# Shaping a nanobody against a formyl transferase C-terminal domain protein

The target is a Bacteroidota protein containing a formyl transferase C-terminal domain, and the sequence used here may represent just one domain. Its site combines a partly hydrophobic helix with neighbouring loops that offer prolines, nonpolar side chains and exposed backbone.

Target sequence: MELIQKNEAQPRKQLKTKALKEAPKLTSENTQIDWSLPIDRIDLFIRGLSPFPSAWTLLINSGEEMKVKIFDCAVENADHTEAIGSLFRSKKELKVAVQGGYLYIKVMQLPAKRKMEIAALLNGYEFDTDAKFV

Starting nanobody: QVQLVESGGGLVQPGGSLRLSCAASGFNLIGYIAYWVRQAPGKGPEWLSHMLVQLGNTKYTDSVKGRFTISRDNAKNTLYLQMNSLKPDDTAVYYCVALSIENQGDLYWGQGTQVTVSS

The predicted pose of the binder on its target:
């Protein structure tokens, strides 16, 4: 993983002394993955929220929409022109196209199921060629 | 002004200990995922540990598990890394990094503190 140097800080006006005394509320909205961000941000977000409360996304598959949790991933830096959020499956791997490359999904949880290593999940769940995260 | 400032680095002998501090100003660490990262000369970055600061839950990479401990003091808005049983391979610049939960695009880096483990 390449070291990312961000010398520009974006000050948030609401981060002053008042914010230091309040506990921010972790909600479903603020733990949803934003796939439009650069790959390293998404990787940090997913792994930083694992295992609790976890990062989540909507999976669109076979015309159905469901909320899934992602617990671990790995970065592949690559140039590509794939649509952001598109899923690509091999026998043992699942990856999502993002800005700057692909994120390989390593551990994921479907609704009402236990979290699973991706190779095991792929034995029991089929991703269509149109499947995507949103 | 928004800053992360690391301190506590230095020269230490193998087997020794150091405690790094990362003081945040201009924002509240509670709303963030906080990380310790190191980079040795000529090598890529290694992400060592992180904490979801509000809840205090933590994770470590295998190379430091059992030797390093991430912690925080919310009243001081400060993150710590206790480093025990230091080895020459731990020699690196150590960085504190914070990622906003509410705005995932907000990522802040400290300037780093040098740790040198040598006889």
């Amino acid at each position: 993983m390449e070291l990312i140097q961000k010398n520009e800080a974006q000050p948030r006006k609401q981060l002053k002394t008042k914010a230091l005394k309040e506990a921010p509320k972790l909600t479903s909205e603020n733990t949803q993955i934003d796939w439009s961000l650069p790959i390293d941000r998404i990787d940090l977000f997913i792994r930083g929220l694992s295992p609790f409360p976890s990062a989540w996304t909507l999976l669109i598959n076979s015309g159905e929409e469901m909320k899934v949790k992602i617990f671990d991933c790995a970065v592949e830096n690559a140039d590509h022109t794939e649509a952001i959020g598109s899923l690509f499956r091999s026998k043992k791997e699942l990856k999502v196209a993002v800005q700057g490359g692909y994120l390989y999904i390593k551990v994921m949880q479907l609704p009402a199921k236990r979290k699973m290593e991706i190779a095991a999940l792929l034995n029991g769940y089929e991703f269509d060629t149109d499947a995507k995260f949103v | 002004q928004v800053q992360l400032v690391e301190s506590g680095g230095g020269l230490v002998q193998p087997g020794g200990s150091l405690r790094l501090s990362c003081a945040a100003s201009g924002f509240n660490l509670i709303g963030y995922i906080a990380y310790w990262v190191r980079q040795a000369p000529g090598k890529g970055p290694e992400w060592l540990s992180h904490m979801l600061v509000q809840l205090g839950n933590t994770k470590y990479t295998d190379s430091v598990k059992g030797r390093f401990t991430i912690s925080r003091d919310n009243a001081k808005n400060t993150l710590y890394l206790q480093m025990n049983s230091l080895k020459p391979d731990d020699t690196a610049v150590y960085y504190c990094v914070a990622l906003s939960i509410e705005n995932q695009g907000d990522l802040y880096w400290g300037q780093g503190t040098q740790v040198t483990v040598s006889s």

Residues are numbered sequentially along each chain, not by an antibody scheme. Every replacement is in the nanobody, whose binding loops are CDR1, CDR2 and CDR3, and target residues are always identified as such. Each design is made from, and compared with, the best so far, called the working design. All structures, gains, losses and neutral results are computed rather than measured.

## CDR3 and the flank of the helix

What does Glu102→Ser do in CDR3? The modelled interface deteriorates, and the starting design is kept. Glutamate only grazes target Pro24 and Asn30, whereas serine rests against Pro24 in a shifted pose. These contacts do not explain the loss.

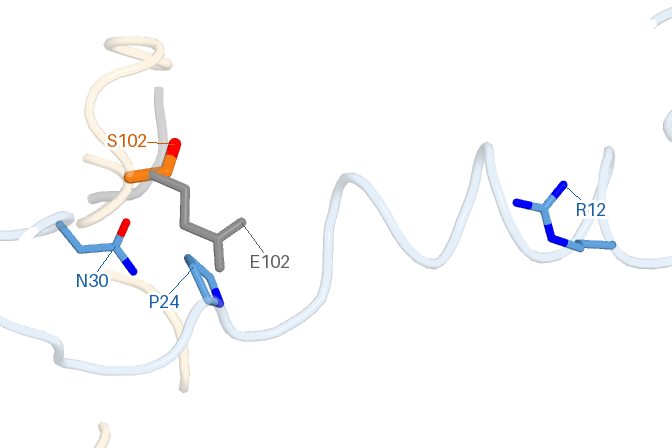
Glu102→Ser, with the old side chain gray, the new one orange, and target Arg12, Pro24 and Asn30 blue. Dashes in these pictures mark polar contacts in a single prediction; some don't hold up in repeat predictions, and the text doesn't count them.

How does Gly105→Arg fare, further along the loop? It improves the modelled interface and enters the working design. The backbone hydrogen bond to target Arg41 survives a change of pose, and the new side chain lies against target Leu37. Arginine's long hydrocarbon stem probably covers surface that glycine cannot reach.

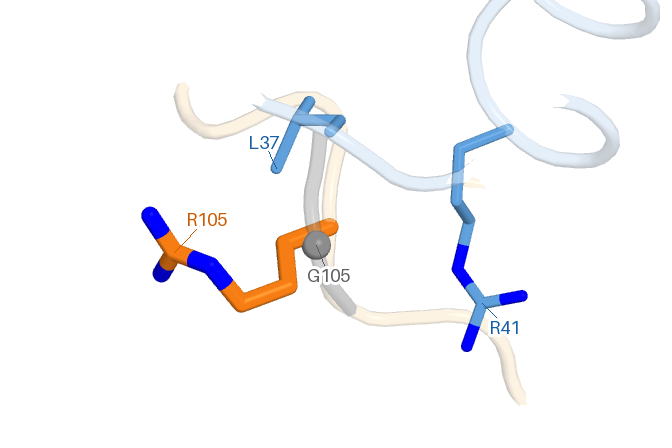
Gly105→Arg beside target Leu37 and Arg41.

Does Ile101→Leu, also in CDR3, make a difference? The modelled interface is essentially unchanged, so the replacement is not adopted. Isoleucine meets target Leu26 and Asn30, while leucine keeps only Asn30. Binder His50 gains contact with target Arg47, which may offset the loss.

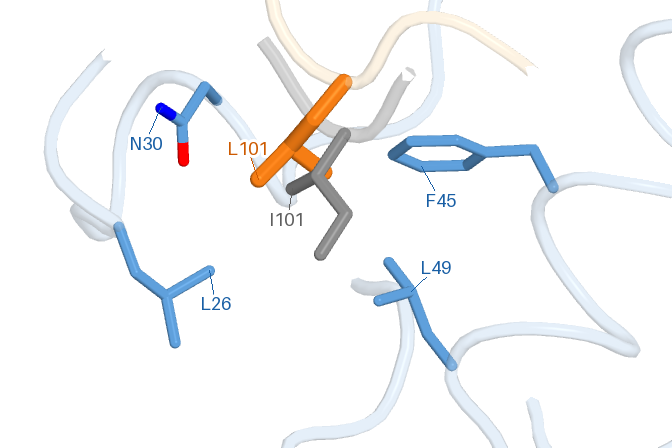
Ile101→Leu among target Leu26, Asn30, Phe45 and Leu49.

## CDR2 and the proline-bearing loops

What happens when two CDR2 replacements join that one, in Leu52→Val/Asn57→Phe/Ile101→Leu? The modelled interface improves, and all three are carried forward. Phe57 trades a hydrogen bond to the backbone of target Phe52 for packing against target Pro51 and Phe52, natural partners for an aromatic ring. The smaller Val52 loosens contact with target Leu49 and Pro53, and Leu101 touches target Leu26 but not Asn30. The pose moves and other contacts form, so no single replacement can take the credit.

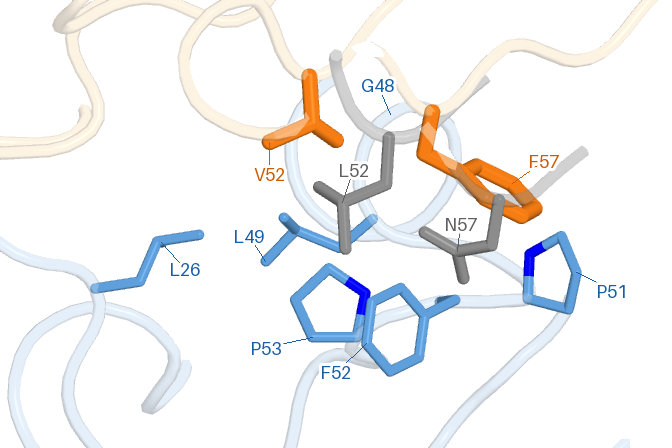
Leu52→Val/Asn57→Phe near target Leu49, Pro51, Phe52 and Pro53.

What comes of Ile33→Leu/Phe57→Asn/Arg105→Gly, a CDR1 replacement with two reversions? The modelled interface deteriorates, and the working design stands. Leu33 adds contact with target Phe45, but Asn57 exchanges ring packing for its former hydrogen bond, and Gly105 merely brushes target Leu37 and Arg41. The lost packing plausibly outweighs the gain.

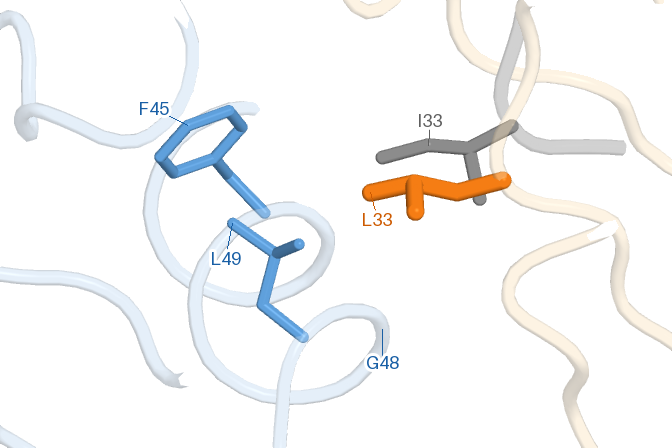
Ile33→Leu with target Phe45, Gly48 and Leu49.

How much does Gln54→Ala matter in CDR2? The modelled interface holds about level, and glutamine stays. Its hydrogen bonds to the backbone of target Pro24 and Leu26 disappear, as does contact with target Lys25, while alanine settles against Pro24 in an altered pose. Those bonds may offer little net benefit, since polar groups can also bond to water.

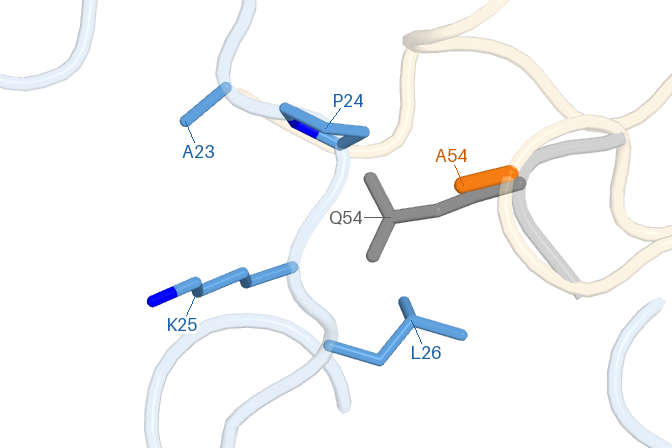
Gln54→Ala alongside target Ala23, Pro24, Lys25 and Leu26.

## The face of the helix

What is the effect of Leu107→Asn in CDR3? The modelled interface deteriorates sharply, so leucine is retained. Leucine lies against target Arg41 and Leu44. Asparagine keeps the Arg41 contact and adds a hydrogen bond to it, but loses Leu44 as the pose shifts. The polar bond appears to be a poor substitute for hydrophobic cover.

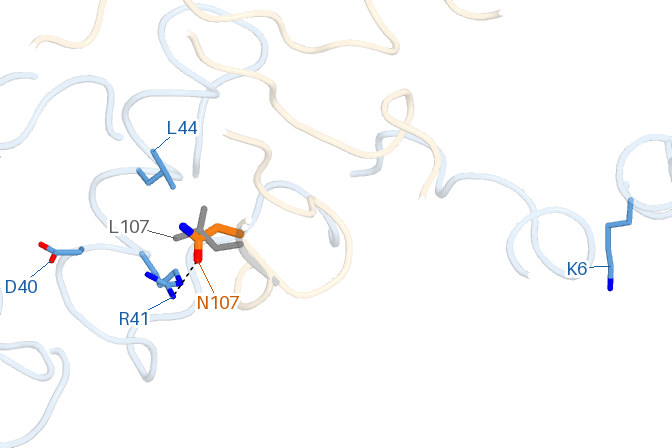
Leu107→Asn near target Asp40, Arg41 and Leu44.

How does Asn28→Lys/Tyr35→Phe/Leu99→Ala, spanning CDR1 and CDR3, turn out? A large deterioration of the modelled interface rules it out. Without a hydroxyl, Phe35 loses the hydrogen bond to the backbone of target Leu44. Ala99 gives up leucine's close fit against target Leu44 and Phe45, while position 28 remains peripheral. Either loss on the helix could be responsible, and the pose also changes.

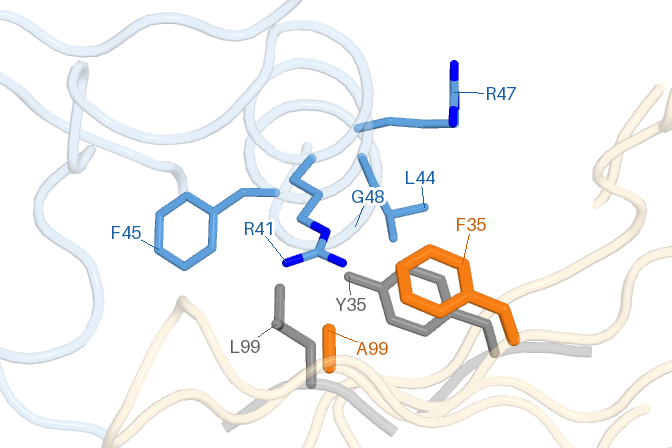
Tyr35→Phe/Leu99→Ala facing target Leu44, Phe45, Arg47 and Gly48.

What does Ile33→Leu do on its own? The modelled interface improves, and Leu33 joins the working design. It retains contact with target Gly48 and Leu49 and also reaches target Phe45, probably because leucine branches further from the backbone. The gain comes despite binder His50 and Leu55 each losing a contact. It also suggests that the reversions at 57 and 105 caused the earlier setback involving Leu33.

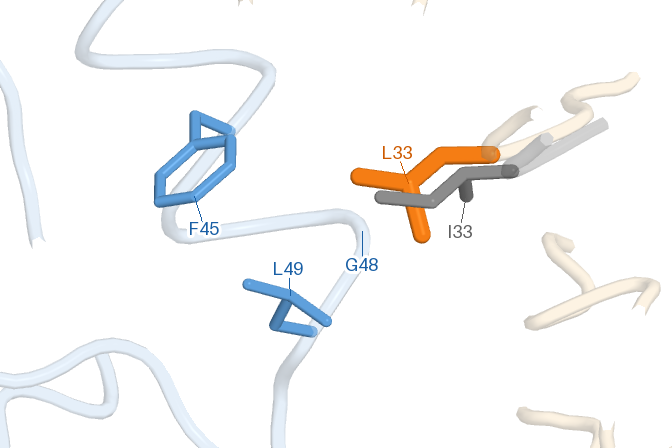
Ile33→Leu beside target Phe45, Gly48 and Leu49.

## The surrounding loops

What follows from Gln104→Glu in CDR3? The modelled interface deteriorates greatly, and glutamine is kept. Glutamine hydrogen-bonds to the backbone of target Gln32 and Asp34 and nestles against target Leu37 and Phe45. Glutamate loses all of this, bonding instead through its own backbone to target Arg41. The likely reason is that an amide can donate hydrogen bonds to backbone carbonyls, whereas a similarly shaped carboxylate cannot.

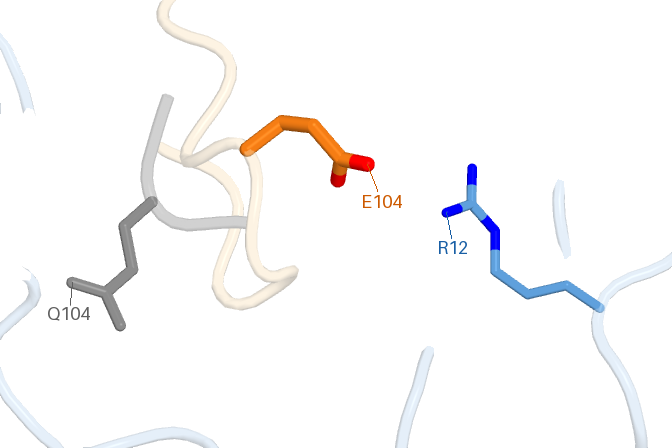
Gln104→Glu with target Arg12, the old binder superimposed on the new pose.

Where does Ile30→Phe/Val52→Leu/Gln54→Tyr, across CDR1 and CDR2, lead? The modelled interface deteriorates markedly, and none of the three is kept. The pose changes, Phe30 loses isoleucine's contact with target Ala23, and Leu52 meets target Pro53 as valine does. Tyr54 leans on target Leu26 in place of glutamine's backbone bonds. Because alanine is tolerated at 54, added bulk is a likelier cause than those missing bonds alone.

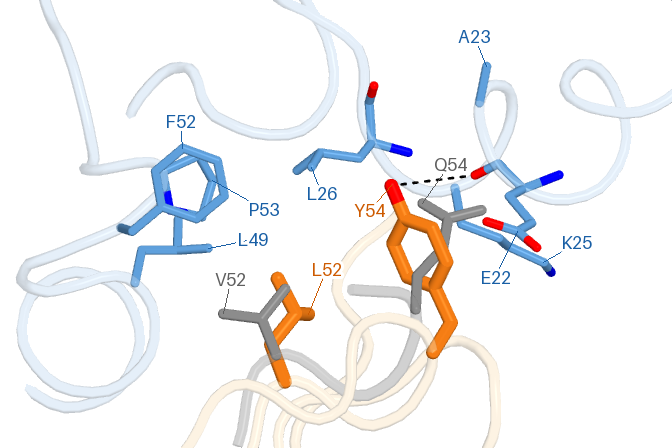
Val52→Leu/Gln54→Tyr among target Lys25, Leu26, Leu49, Phe52 and Pro53.

And Ile30→Phe by itself? It leaves the modelled interface much as it was, and Ile30 remains. Either side chain rests on target Ala23, so this spot seems to accept both shapes. That points to positions 52 and 54, or to the combination, as the trouble in the previous design.

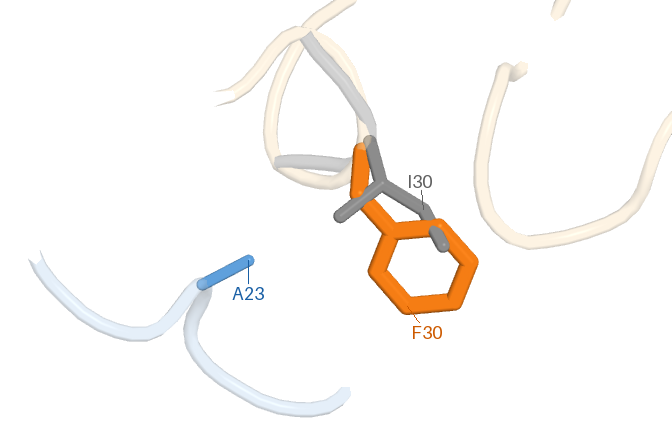
Ile30→Phe next to target Ala23.

## The helix and its margins

What results from Tyr35→Phe/Asn103→Ile/Arg105→Ile in CDR1 and CDR3? The modelled interface deteriorates, leaving the working design in place. Phe35 preserves tyrosine's packing but again lacks the bond to target Leu44. Ile103 finds no lasting partner, Ile105 adds target Pro38 to the existing contacts, and binder Gln104 loses its bond to target Asp34. The missing hydrogen bonds are plausible causes, though neither is tested alone.

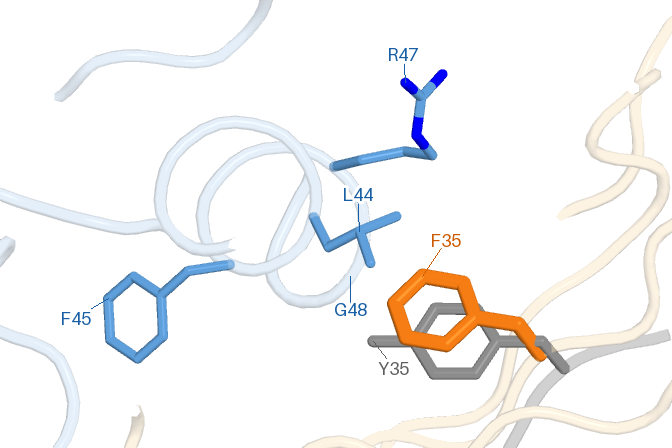
Tyr35→Phe against target Leu44, Phe45, Arg47 and Gly48.

What if Leu33→Ile/Phe57→Asn/Arg105→Gly restores a starting residue in each CDR? The modelled interface deteriorates steeply, and the reversions are discarded. Position 33 loses target Phe45, position 57 swaps its packing against target Pro51 and Phe52 for a hydrogen bond, and position 105 loses target Leu37. In the shifted pose, binder Tyr35 and framework Trp47 also part from target Arg47. This fits the idea that nonpolar contacts add up across the site.

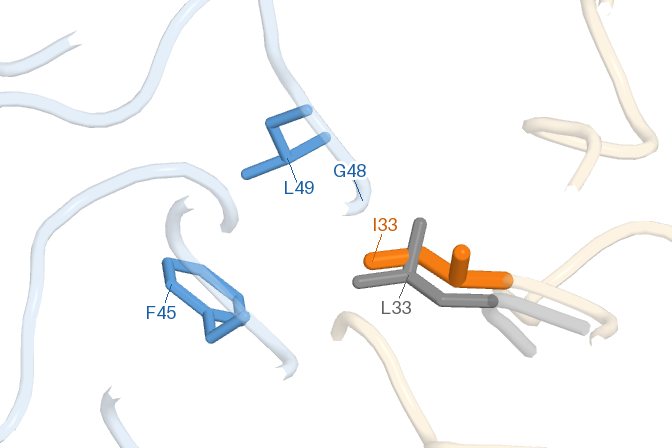
Leu33→Ile near target Phe45, Gly48 and Leu49.

How does Gly31→Tyr/Asn103→Arg/Asp106→Asn fare at the fringes of CDR1 and CDR3? The modelled interface deteriorates, so the design is set aside. The original residues make little or no contact. Tyr31 now reaches target Ala23 and Lys25, while Arg103 and Asn106 only skim the surface. As the pose moves, however, binder Leu33 loses target Phe45 and binder Gln104 loses its bond to target Gln32. Peripheral gains may come at the expense of central contacts.

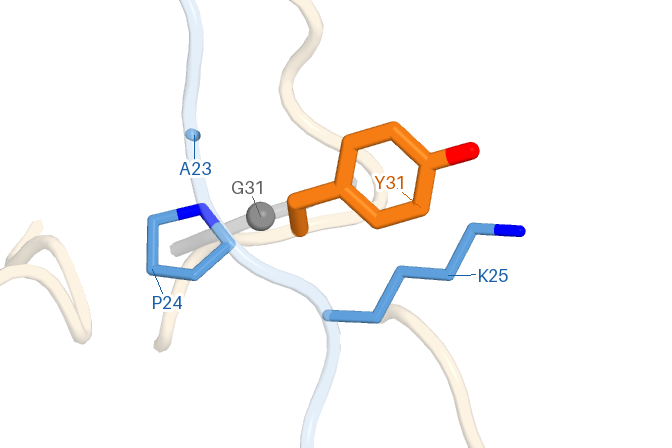
Gly31→Tyr beside target Ala23, Pro24 and Lys25.

What about Asn28→Leu/Gly31→Asp/Tyr32→Asp, all within CDR1? The modelled interface deteriorates severely, and the loop stays as it was. None of the old residues is closely engaged, and of the new ones only Asp31 makes steady contact, with target Ala23 and Pro24. The nanobody repositions, and its Gln104 loses the bonds to target Gln32 and Asp34, so the damage may be indirect.

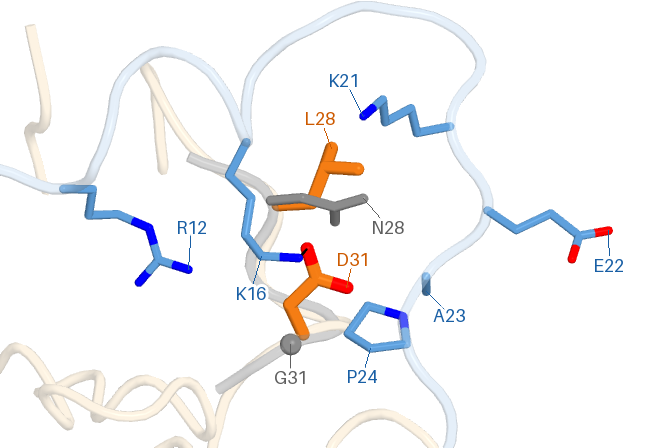
Asn28→Leu/Gly31→Asp near target Lys21, Glu22, Ala23 and Pro24.

What does His50→Leu do in CDR2? The modelled interface deteriorates substantially, and histidine is retained. Both residues sit against target Gly48, but only histidine can hydrogen-bond to the backbone of target Arg47 and Ser50. The pose changes, and binder Tyr35 and Trp47 lose contact with target Arg47. Leucine probably leaves backbone groups at the helix end covered without a partner.

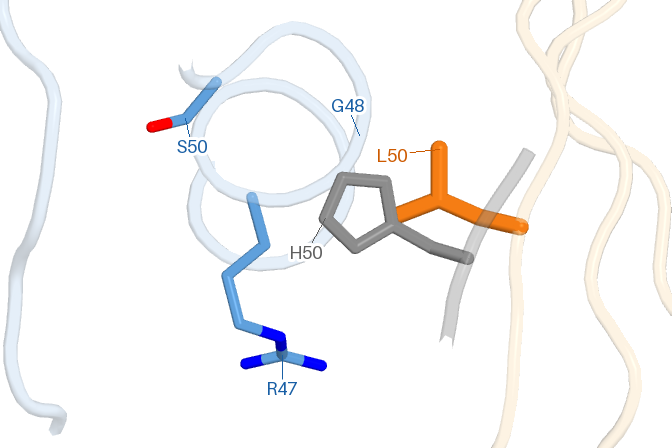
His50→Leu with target Arg47, Gly48 and Ser50.

How does the CDR3 stretch respond to Asn103→Thr/Gln104→Tyr/Arg105→Trp? The modelled interface deteriorates heavily, and the replacements are dropped. In a shifted pose, Tyr104 bonds through its backbone to target Arg41 but reproduces none of glutamine's contacts. Trp105 lies against target Arg41 instead of Leu37, and Thr103 has no stable partner. The result echoes Gln104→Glu, although the neighbouring replacements may contribute.

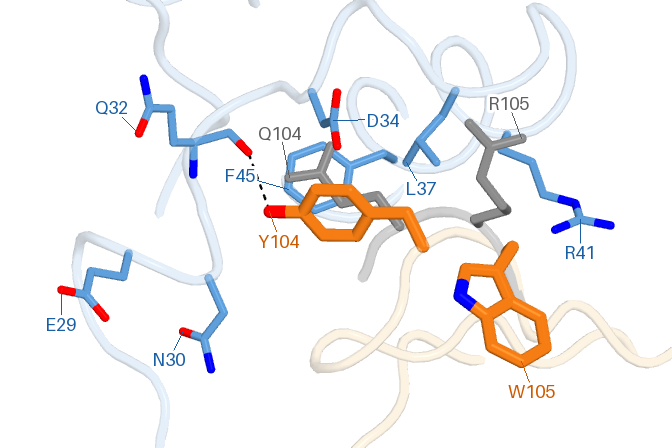
Gln104→Tyr/Arg105→Trp among target Gln32, Asp34, Leu37, Arg41 and Phe45.

## The whole interface

The best design overall carries Ile33→Leu/Leu52→Val/Asn57→Phe/Ile101→Leu/Gly105→Arg. Its modelled interface is greatly improved over the start and is predicted with confidence.

Final nanobody: QVQLVESGGGLVQPGGSLRLSCAASGFNLIGYLAYWVRQAPGKGPEWLSHMVVQLGFTKYTDSVKGRFTISRDNAKNTLYLQMNSLKPDDTAVYYCVALSLENQRDLYWGQGTQVTVSS

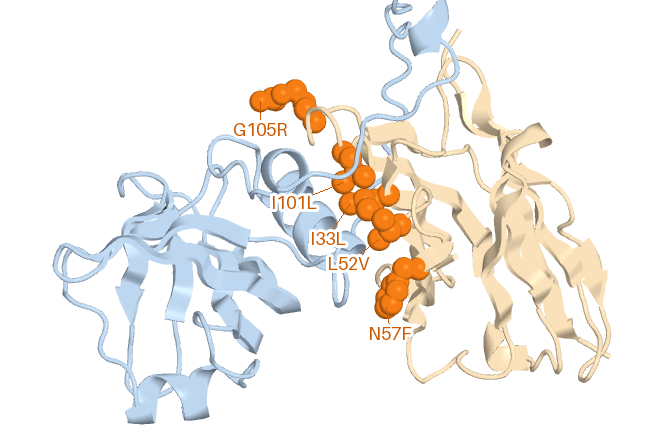
The final complex, with the target pale blue, the binder pale orange and side chains that differ from the start as orange spheres.

The predictions favor hydrophobic cover over the target helix at Leu44, Phe45, Gly48 and Leu49, supplied by binder Leu33, Tyr35, Trp47, Leu99, Leu101 and Leu107. They also favor a side chain at 105 that reaches target Leu37, as arginine does. An aromatic ring at 57 against target Pro51 and Phe52 appears useful, though its benefit is seen only together with Val52 and Leu101.

Within this cover, the models prefer polar side chains that bond to the target's backbone, most clearly Gln104 and His50, and probably Tyr35. Other positions are more forgiving, with alanine tolerated at 54 and phenylalanine at 30.

The predictions argue against a carboxylate at 104, leucine at 50 and a small polar residue at 107. With less certainty, since these changes come in groups, they also disfavor shrinking Leu99, enlarging 52 and 54 together, and remodelling the fringes of CDR1 and CDR3 in ways that pull Leu33 or Gln104 from their partners.